Student: The target is a DUF4304 domain-containing protein from an unclassified Bosea, with this sequence: MTTARQIRQLFAPLLAENPDIVLRKNYIYLKPVSHVHRCIGIGRSGGRDAFIVRAAVNFTFNLSGALWEWPLGIRGYGWRWSDPDMPGLFKRLVDQELTQLRALTTLEAFAKFASRDMTFMTSPLYGHKDCQLRVDIALGNLDKALVDCRELDRLRGPPPHTEYFAQLWSRVVDPALPLLERRDVSGLTNLLREWQATYIEVTGLGLSFKPTPFPLELAAGP

The starting binder is a 65-residue minibinder: KMKYYMEFILDGEVLVFDAKESDLSPNYLENRDDLDDEAKEYLKEKYGADFDDPGAKLVVIPLYN

Predicted starting complex, target first:
């Protein structure tokens, strides 16, 4: 069983060398956190000696955990705590991935990255219509957001809904649709901030969070 | 308590269902693919999720409230 001590010890050299990362539970993330949450984490695998290493990205006003994640490793290599060469390999691969993640600082960079046709654990951003909708609102792509929001509203089935869909309609579609129809930039900004506040609270990112205007606010002008 | 949902993904199509904590670990990064055969059979019969397709994926995702 992977332990908190094992995780702390494995990340320790990286924490010492990289002042821009923070260890939280089983993962590190890059600070400051604004629109993008960038993580590398350790997960359990089939035995006490085996573990998994994954990188992940998310937008900080999502209603869910990261959907865009991918494993770290070399083909044919299994991560094992007992491997004497594991700590050196881990540090090298995480250092390489941190360089890539550091480039994903803006919402625009996130949207481009998450929309690539690559092997994620889930679909690209455009395959998650509710996520695409919220990213488009934040980017100020309001014509597209309105069309997509109306489509999500039309796809609403009769109750009872699964918890995911109940929250999608009550927390996203219902409040966003009238704001999009009126082009209410202030209302949409407040909604984005409400979603973000929940994300930051649940994920425990408050000390690393740096509030930053959404592109929506900049496109409208001061 | 943290709530979860599951996504079954095949050929770019996504099916979404509720998850119970008793079915799955609450640690998103540690146990996201950990689903037993009885749960797979239930999902196949209830929602048409075909786990026998080699391209099929199941992901467990925390829902933030």
């Amino acid at each position: 069983m992977t332990t908190a001590r094992q995780i702390r010890q494995l990340f320790a050299p990286l924490l010492a060398e990289n002042p821009d990362i923070v260890l939280r539970k089983n993962y590190i993330y890059l600070k400051p956190v604004s629109h993008v949450h960038r993580c590398i984490g350790i997960g359990r695998s089939g035995g006490r000696d085996a573990f998994i290493v994954r990188a992940a990205v998310n937008f900080t006003f999502n209603l869910s955990g990261a959907l865009w994640e991918w494993p770290l490793g070399i083909r044919g290599y299994g991560w094992r705590w007992s491997d004497p060469d594991m700590p050196g390999l881990f540090k090298r691969l995480v250092d390489q991935e941190l360089t890539q993640l550091r480039a994903l600082t803006t919402l625009e960079a996130f949207a481009k990255f998450a929309s690539r046709d690559m092997t994620f654990m889930t679909s690209p951003l455009y395959g998650h219509k509710d996520c695409q909708l919220r990213v488009d609102i934040a980017l100020g792509n309001l014509d597209k957001a309105l069309v997509d929001c109306r489509e999500l509203d039309r796809l609403r089935g009769p109750p009872p809904h699964t918890e995911y869909f109940a929250q999608l309609w009550s927390r996203v579609v219902d409040p966003a649709l009238p704001l999009l129809e009126r082009r209410d930039v202030s209302g949409l900004t407040n909604l984005l901030r409400e979603w973000q506040a929940t994300y930051i609270e649940v994920t425990g990112l408050g000390l690393s969070f740096k509030p930053t205007p959404f592109p929506l606010e900049l496109a409208a002008g001061p | 308590k943290m709530k979860y949902y599951m996504e079954f993904i095949l050929d770019g199509e996504v099916l979404v269902f509720d998850a119970k904590e008793s079915d799955l670990s609450p640690n998103y990064l540690e146990n996201r693919d950990d689903l037993d055969d009885e749960a797979k059979e239930y999902l196949k019969e209830k929602y048409g999720a075909d786990f026998d397709d080699p391209g099929a994926k199941l992901v467990v995702i925390p829902l933030y409230n």

How does it sit on the target?

Tutor: The prediction finds no convincing placement for it. All the structures and changes in binding here are computed, not measured.

Student: The first trial changes leucine 29 to aspartate, in the binder's helix. What happens?

Tutor: Predicted binding is much stronger, and this becomes the reference. The binder now has a defined position, with Asp29 against the target's Tyr27. A negative charge may suit the arginines on this side of the target, but that contact alone doesn't explain the gain.

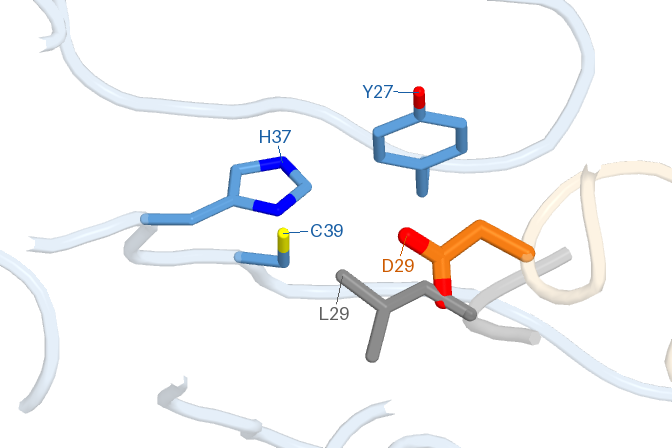
Leucine 29 to aspartate near the target's Tyr27, His37 and Cys39, with the old side chain gray, the new one orange and target residues blue. Dashes in these pictures mark polar contacts in a single prediction; the discussion ignores those that don't recur across predictions.

Student: What about aspartate 33 to glutamate, in the same helix?

Tutor: That is expected to hurt. Asp33 forms a salt bridge and backbone hydrogen bonds with the target's Arg44. Glu33 stays against Gly43 and Arg44 but gives up those bonds and pairs with Arg54. The charge is unchanged, so the shorter side chain probably fits better.

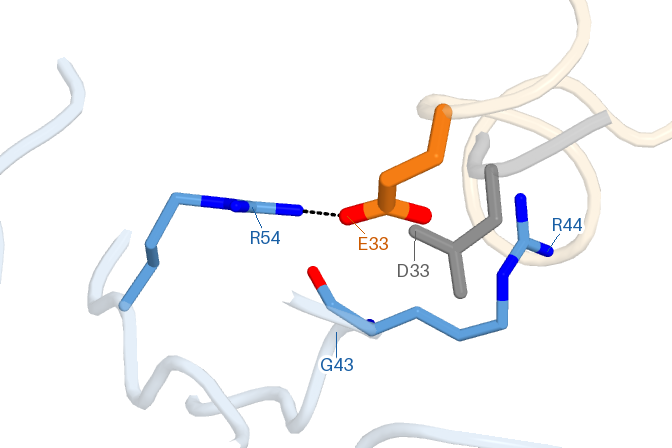
Aspartate 33 to glutamate beside the target's Gly43, Arg44 and Arg54.

Student: And its neighbor, arginine 32 to glutamate?

Tutor: It comes out far behind in the prediction. Arg32 lies close to the target's like-charged Arg54, but also forms a salt bridge with Glu69. With Glu32, the binder has no reliable placement. Turning attraction to Glu69 into repulsion may outweigh any relief near Arg54.

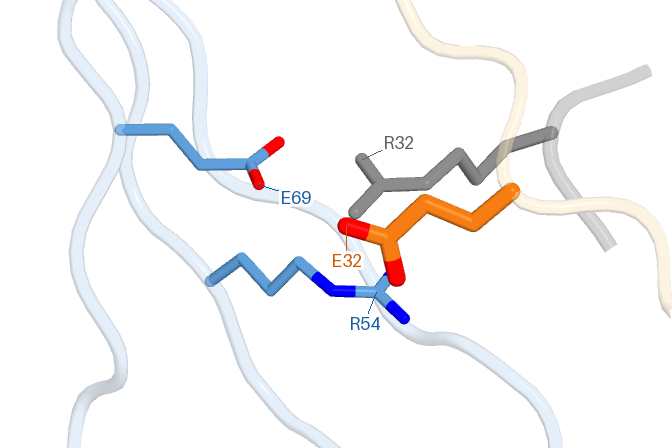
Arginine 32 to glutamate with the target's Arg54 and Glu69.

Student: How does glutamate 7 to valine fare, in the first strand?

Tutor: Predicted affinity decreases sharply. Glu7 hydrogen-bonds to Ser123 in a target loop, which valine's side chain cannot do. Val7 only grazes Leu67, the binder shifts, and its second strand loses contacts with the target's Pro124 and Leu125.

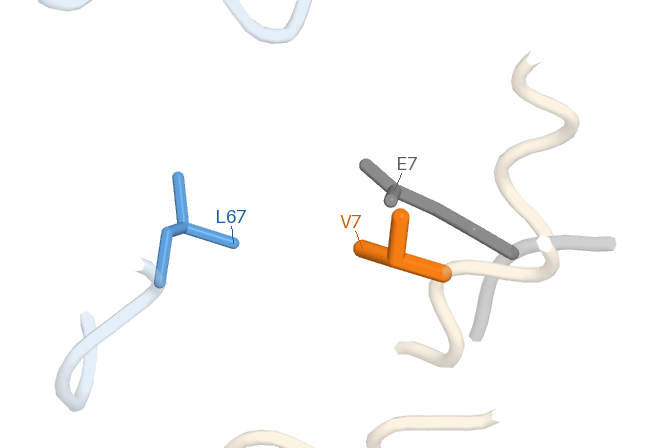
Glutamate 7 to valine near the target's Leu67.

Student: And glutamate 7 to serine?

Tutor: The calculation disfavors that too, though less heavily. Ser7 is polar but keeps no lasting contact with the target. Together, the two substitutions suggest that reaching Ser123 takes both length and a hydrogen-bonding group.

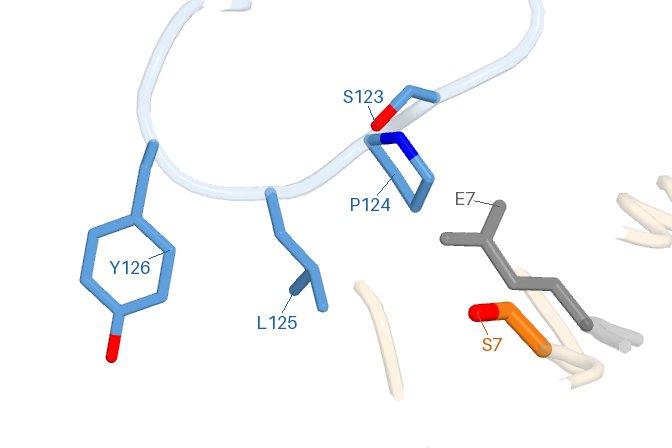
Glutamate 7 to serine by the target's Ser123, Pro124, Leu125 and Tyr126.

Student: What does leucine 63 to tyrosine do, in the binder's tail?

Tutor: Predicted binding is weaker. The binder's Leu63 rests on Tyr164 in a target helix. Tyr63 keeps that contact and adds Gln167, but the binder's Tyr64 loses touch with Gly65 and its Glu7 stops packing against Ser123. The bulkier ring may disturb how the binder seats.

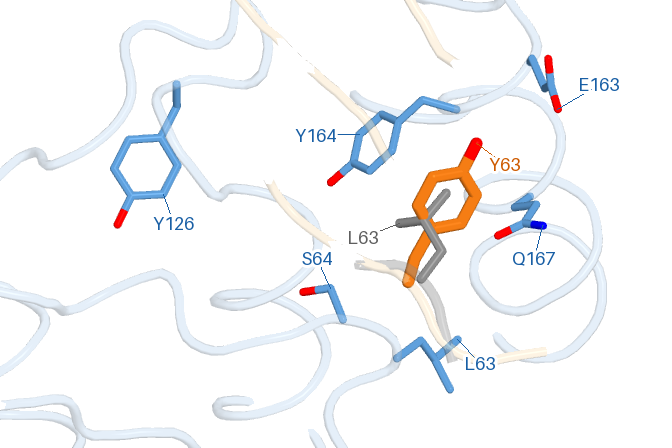
Leucine 63 to tyrosine near the target's Glu163, Tyr164 and Gln167.

Student: The next trial combines lysine 3 to glutamate, asparagine 27 to isoleucine, arginine 32 to valine and leucine 63 to arginine. What is the result?

Tutor: The set is strongly disfavored by the calculation, and no dependable pose remains. In the reference, binder Lys3 and Arg32 form salt bridges with the target's Glu163 and Glu69, Asn27 hydrogen-bonds to the backbone of Thr203, and Leu63 lies on Tyr164. Each mutation changes the chemistry behind one of these contacts, so none can be singled out.

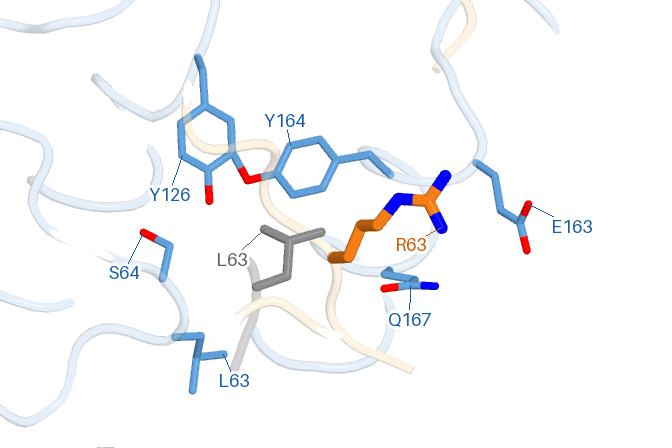
Leucine 63 to arginine near the target's Glu163, Tyr164 and Gln167.

Student: What about asparagine 65 to histidine, at the binder's tip?

Tutor: Predicted affinity is essentially unchanged, so the reference stays. Asn65 only brushes the target's Arg171 and Thr198. His65 also skims Gln167 and Val202, but such glancing contacts apparently add little.

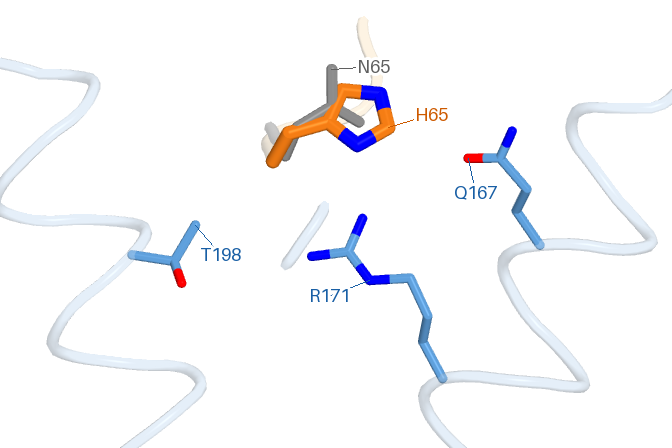
Asparagine 65 to histidine near the target's Gln167, Arg171 and Thr198.

Student: And lysine 3 to methionine, in the first strand?

Tutor: It comes out ahead in the prediction and becomes the reference. Lys3's salt bridge with the target's Glu163 gives way to Met3 packing against Glu163 and Tyr164. The binder's Pro62 also gains a backbone hydrogen bond to Tyr164, and its Leu63 reaches the target's Leu63 and Leu168. Exposed salt bridges often contribute little, so snugger packing may be worth more here.

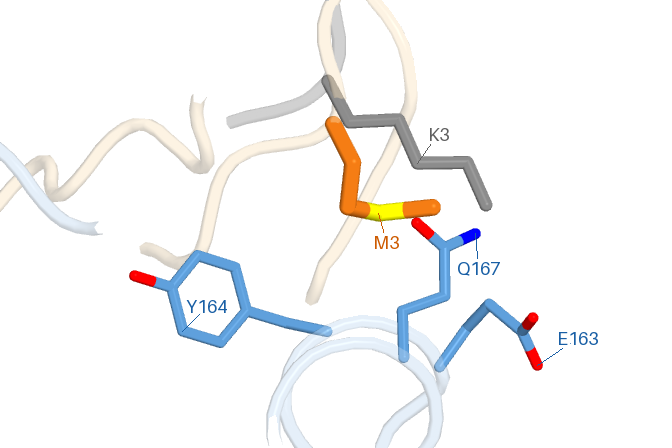
Lysine 3 to methionine beside the target's Glu163, Tyr164 and Gln167.

Student: What comes of methionine 6 to alanine, phenylalanine 8 to tyrosine, aspartate 36 to glutamate and isoleucine 61 to leucine together?

Tutor: They are expected to help, and all four enter the reference. Binder positions 6 and 8, in the first strand, have no stable target contact before or after, and Glu36 in the helix just grazes the target's Met121. In the third strand, Leu61 keeps isoleucine's contact with Tyr126 and trades Leu67 for Tyr164. Nonpolar packing against two target rings is plausibly useful, but the credit belongs to the set.

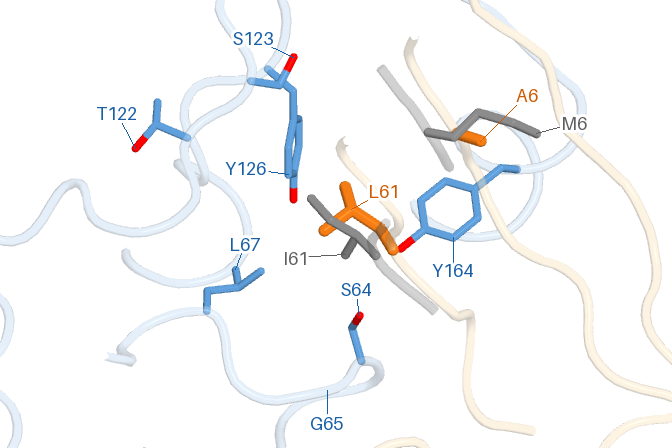
Isoleucine 61 to leucine and methionine 6 to alanine, with the target's Leu67, Tyr126 and Tyr164.

Student: How about methionine 3 to phenylalanine, isoleucine 9 to phenylalanine, aspartate 18 to serine and valine 59 to isoleucine?

Tutor: Predicted affinity decreases with these strand mutations. Phe3 touches the same target residues as Met3, and Phe9 adds Ser123 to an existing Pro124 contact. Ser18 loses a faint contact with Thr162, while Ile59 leaves Ser123 and scarcely reaches Met121. The larger side chains may fit less well, though the cause isn't isolated.

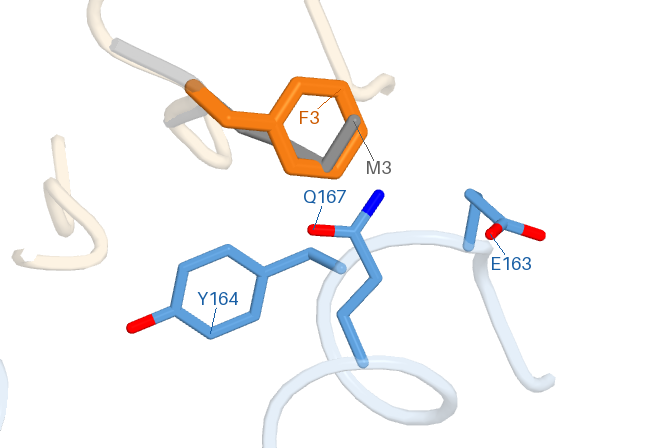
Methionine 3 to phenylalanine beside the target's Glu163, Tyr164 and Gln167.

Student: And methionine 3 to lysine, alanine 6 to methionine, alanine 19 to aspartate and aspartate 29 to leucine?

Tutor: The prediction comes out about level, and the reference stands. Lys3 packs where Met3 does, Met6 stays off the interface, and Leu29 keeps the target's Tyr27 while adding a backbone hydrogen bond to Asn26. In the second strand, Ala19 simply rests on Thr162, whereas Asp19 hydrogen-bonds to it and to the backbone of Glu163 and Tyr164. Those bonds might offset losses from the three reversions. Either way, neither Met3 nor Asp29 is indispensable in this combination.

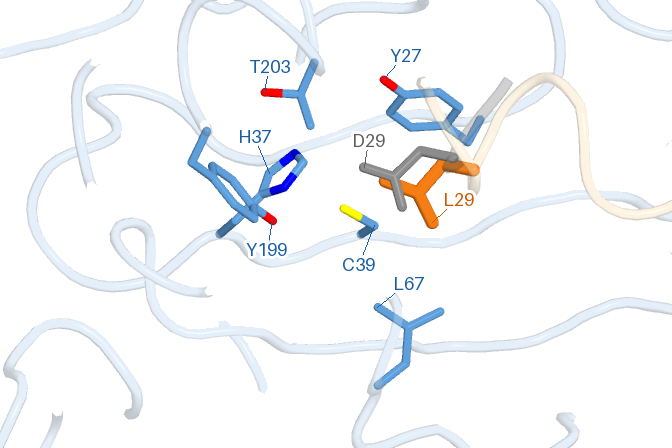
Aspartate 29 to leucine near the target's Tyr27, His37 and Cys39.

Student: What happens with tyrosine 64 to valine, in the tail?

Tutor: It is expected to hurt badly. Tyr64 packs against the target's Leu63, Ser64, Tyr199, Val202 and Thr203, while its backbone hydrogen-bonds to Leu63 and Arg171. With Val64, the binder's position becomes uncertain. Valine, short and branched near the backbone, probably cannot fill this largely hydrophobic site.

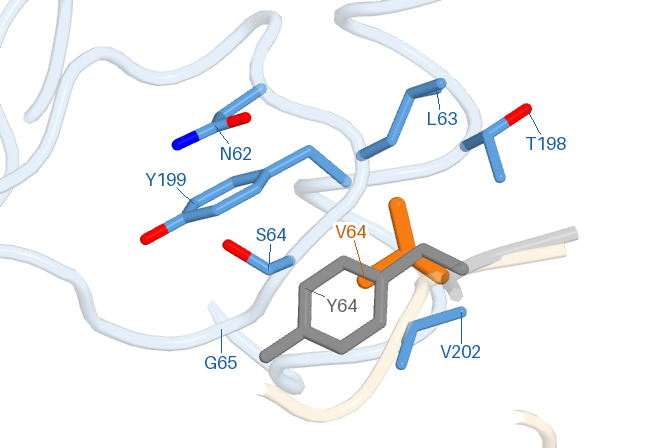
Tyrosine 64 to valine among the target's Leu63, Ser64, Tyr199 and Val202.

Student: And leucine 61 to methionine?

Tutor: Predicted binding hardly changes, and Leu61 stays. Met61 keeps the target's Tyr126 and Tyr164 and adds Leu67 and Phe165. Either nonpolar side chain seems adequate, and the extra contacts bring no evident gain.

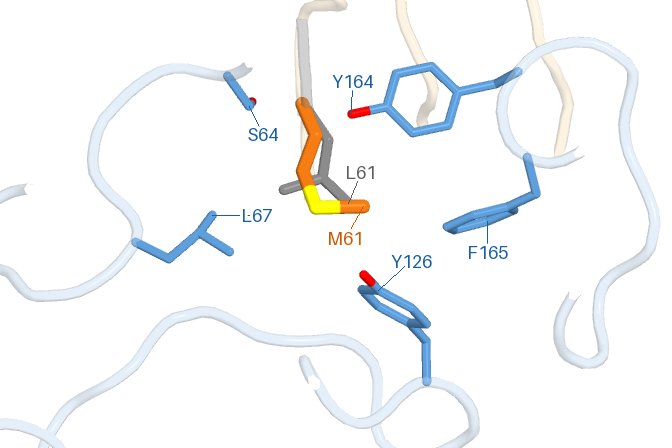
Leucine 61 to methionine with the target's Leu67, Tyr126, Tyr164 and Phe165.

Student: What about tyrosine 64 to leucine?

Tutor: The calculation rates it about equal to the reference, which keeps Tyr64. Leu64 loses the target's Ser64 and Thr203 but preserves both backbone hydrogen bonds and the packing on Leu63, Tyr199 and Val202. Set beside valine, this suggests the site needs nonpolar reach more than an aromatic ring.

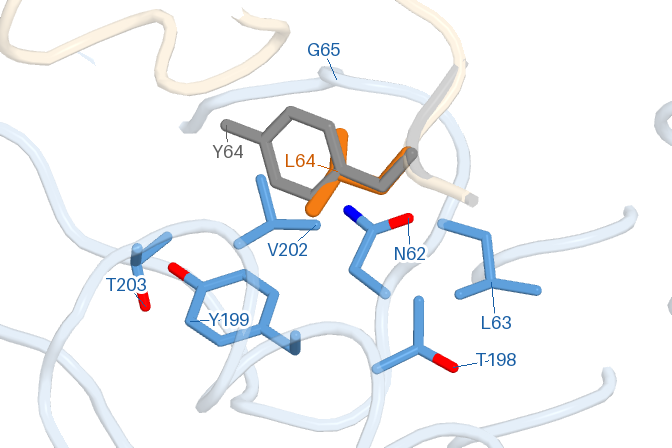
Tyrosine 64 to leucine among the target's Leu63, Tyr199, Val202 and Thr203.

Student: How does asparagine 27 to glutamate do, just before the binder's helix?

Tutor: It comes out behind in the prediction. Asn27 packs on the target's Thr203 and hydrogen-bonds to its backbone, whereas Glu27 only skims Arg24 and Val202. Asparagine's amide can donate a hydrogen bond and a carboxylate cannot, which may explain the loss.

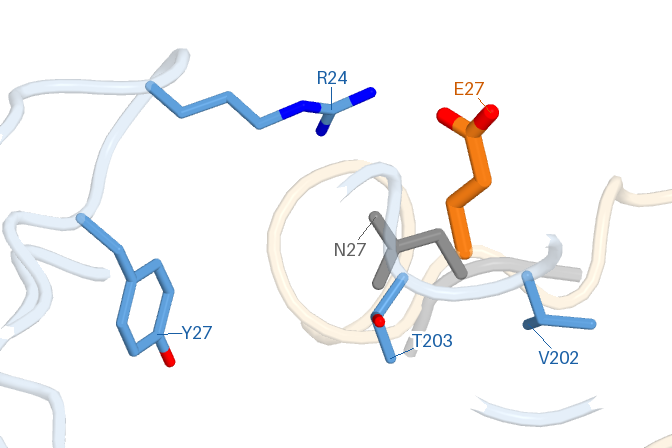
Asparagine 27 to glutamate near the target's Arg24, Val202 and Thr203.

Student: And leucine 63 to histidine?

Tutor: Predicted binding is far weaker. The binder's Leu63 by now lies against the target's Tyr164, Gln167 and Leu168. His63 hydrogen-bonds to Gln167 and the backbone of the target's Leu63, but abandons Tyr164 and Leu168. The new polar bonds apparently don't repay the lost packing. As with tyrosine, a ring seems a poorer fit than leucine.

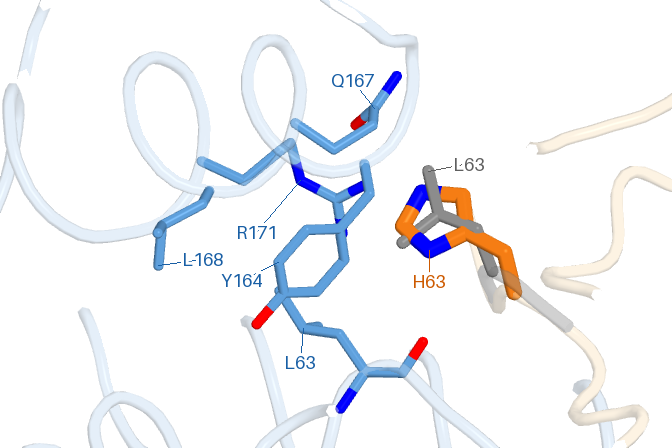
Leucine 63 to histidine with the target's Leu63, Tyr164, Gln167 and Leu168.

Student: Which design is best overall?

Tutor: The one carrying Met3, Ala6, Tyr8, Asp29, Glu36 and Leu61. It comes out far ahead of the start, with a confidently predicted interface: KMMYYAEYILDGEVLVFDAKESDLSPNYDENRDDLEDEAKEYLKEKYGADFDDPGAKLVVLPLYN

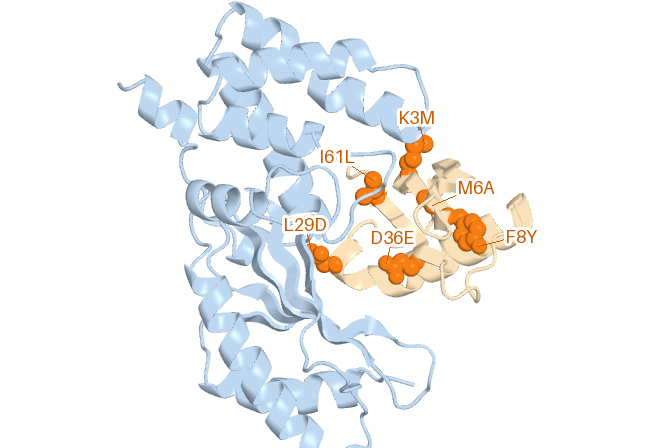
The final complex, with the target pale blue, the binder pale orange and side chains that differ from the start as orange spheres.

Student: So what does this target want from a binder?

Tutor: The predictions favor nonpolar packing around the target's Tyr164, from methionine at binder position 3, leucine or methionine at 61 and leucine at 63. At 64, they favor tyrosine or leucine reaching the target's Tyr199 and Val202.

They also favor well-matched polar side chains: binder Glu7 for the target's Ser123, Asn27 for the backbone of Thr203, Arg32 for Glu69 and Asp33 for Arg44. Asp29 beside the target's Tyr27 is favored early on, though replaceable in a later combination, and position 65 accepts asparagine or histidine.

The calculation argues against short side chains at 7, glutamate at 27, 32 or 33, tyrosine or histidine at 63, and valine at 64. Extra contacts alone are no reason to expect stronger binding, especially when they displace one that already fits.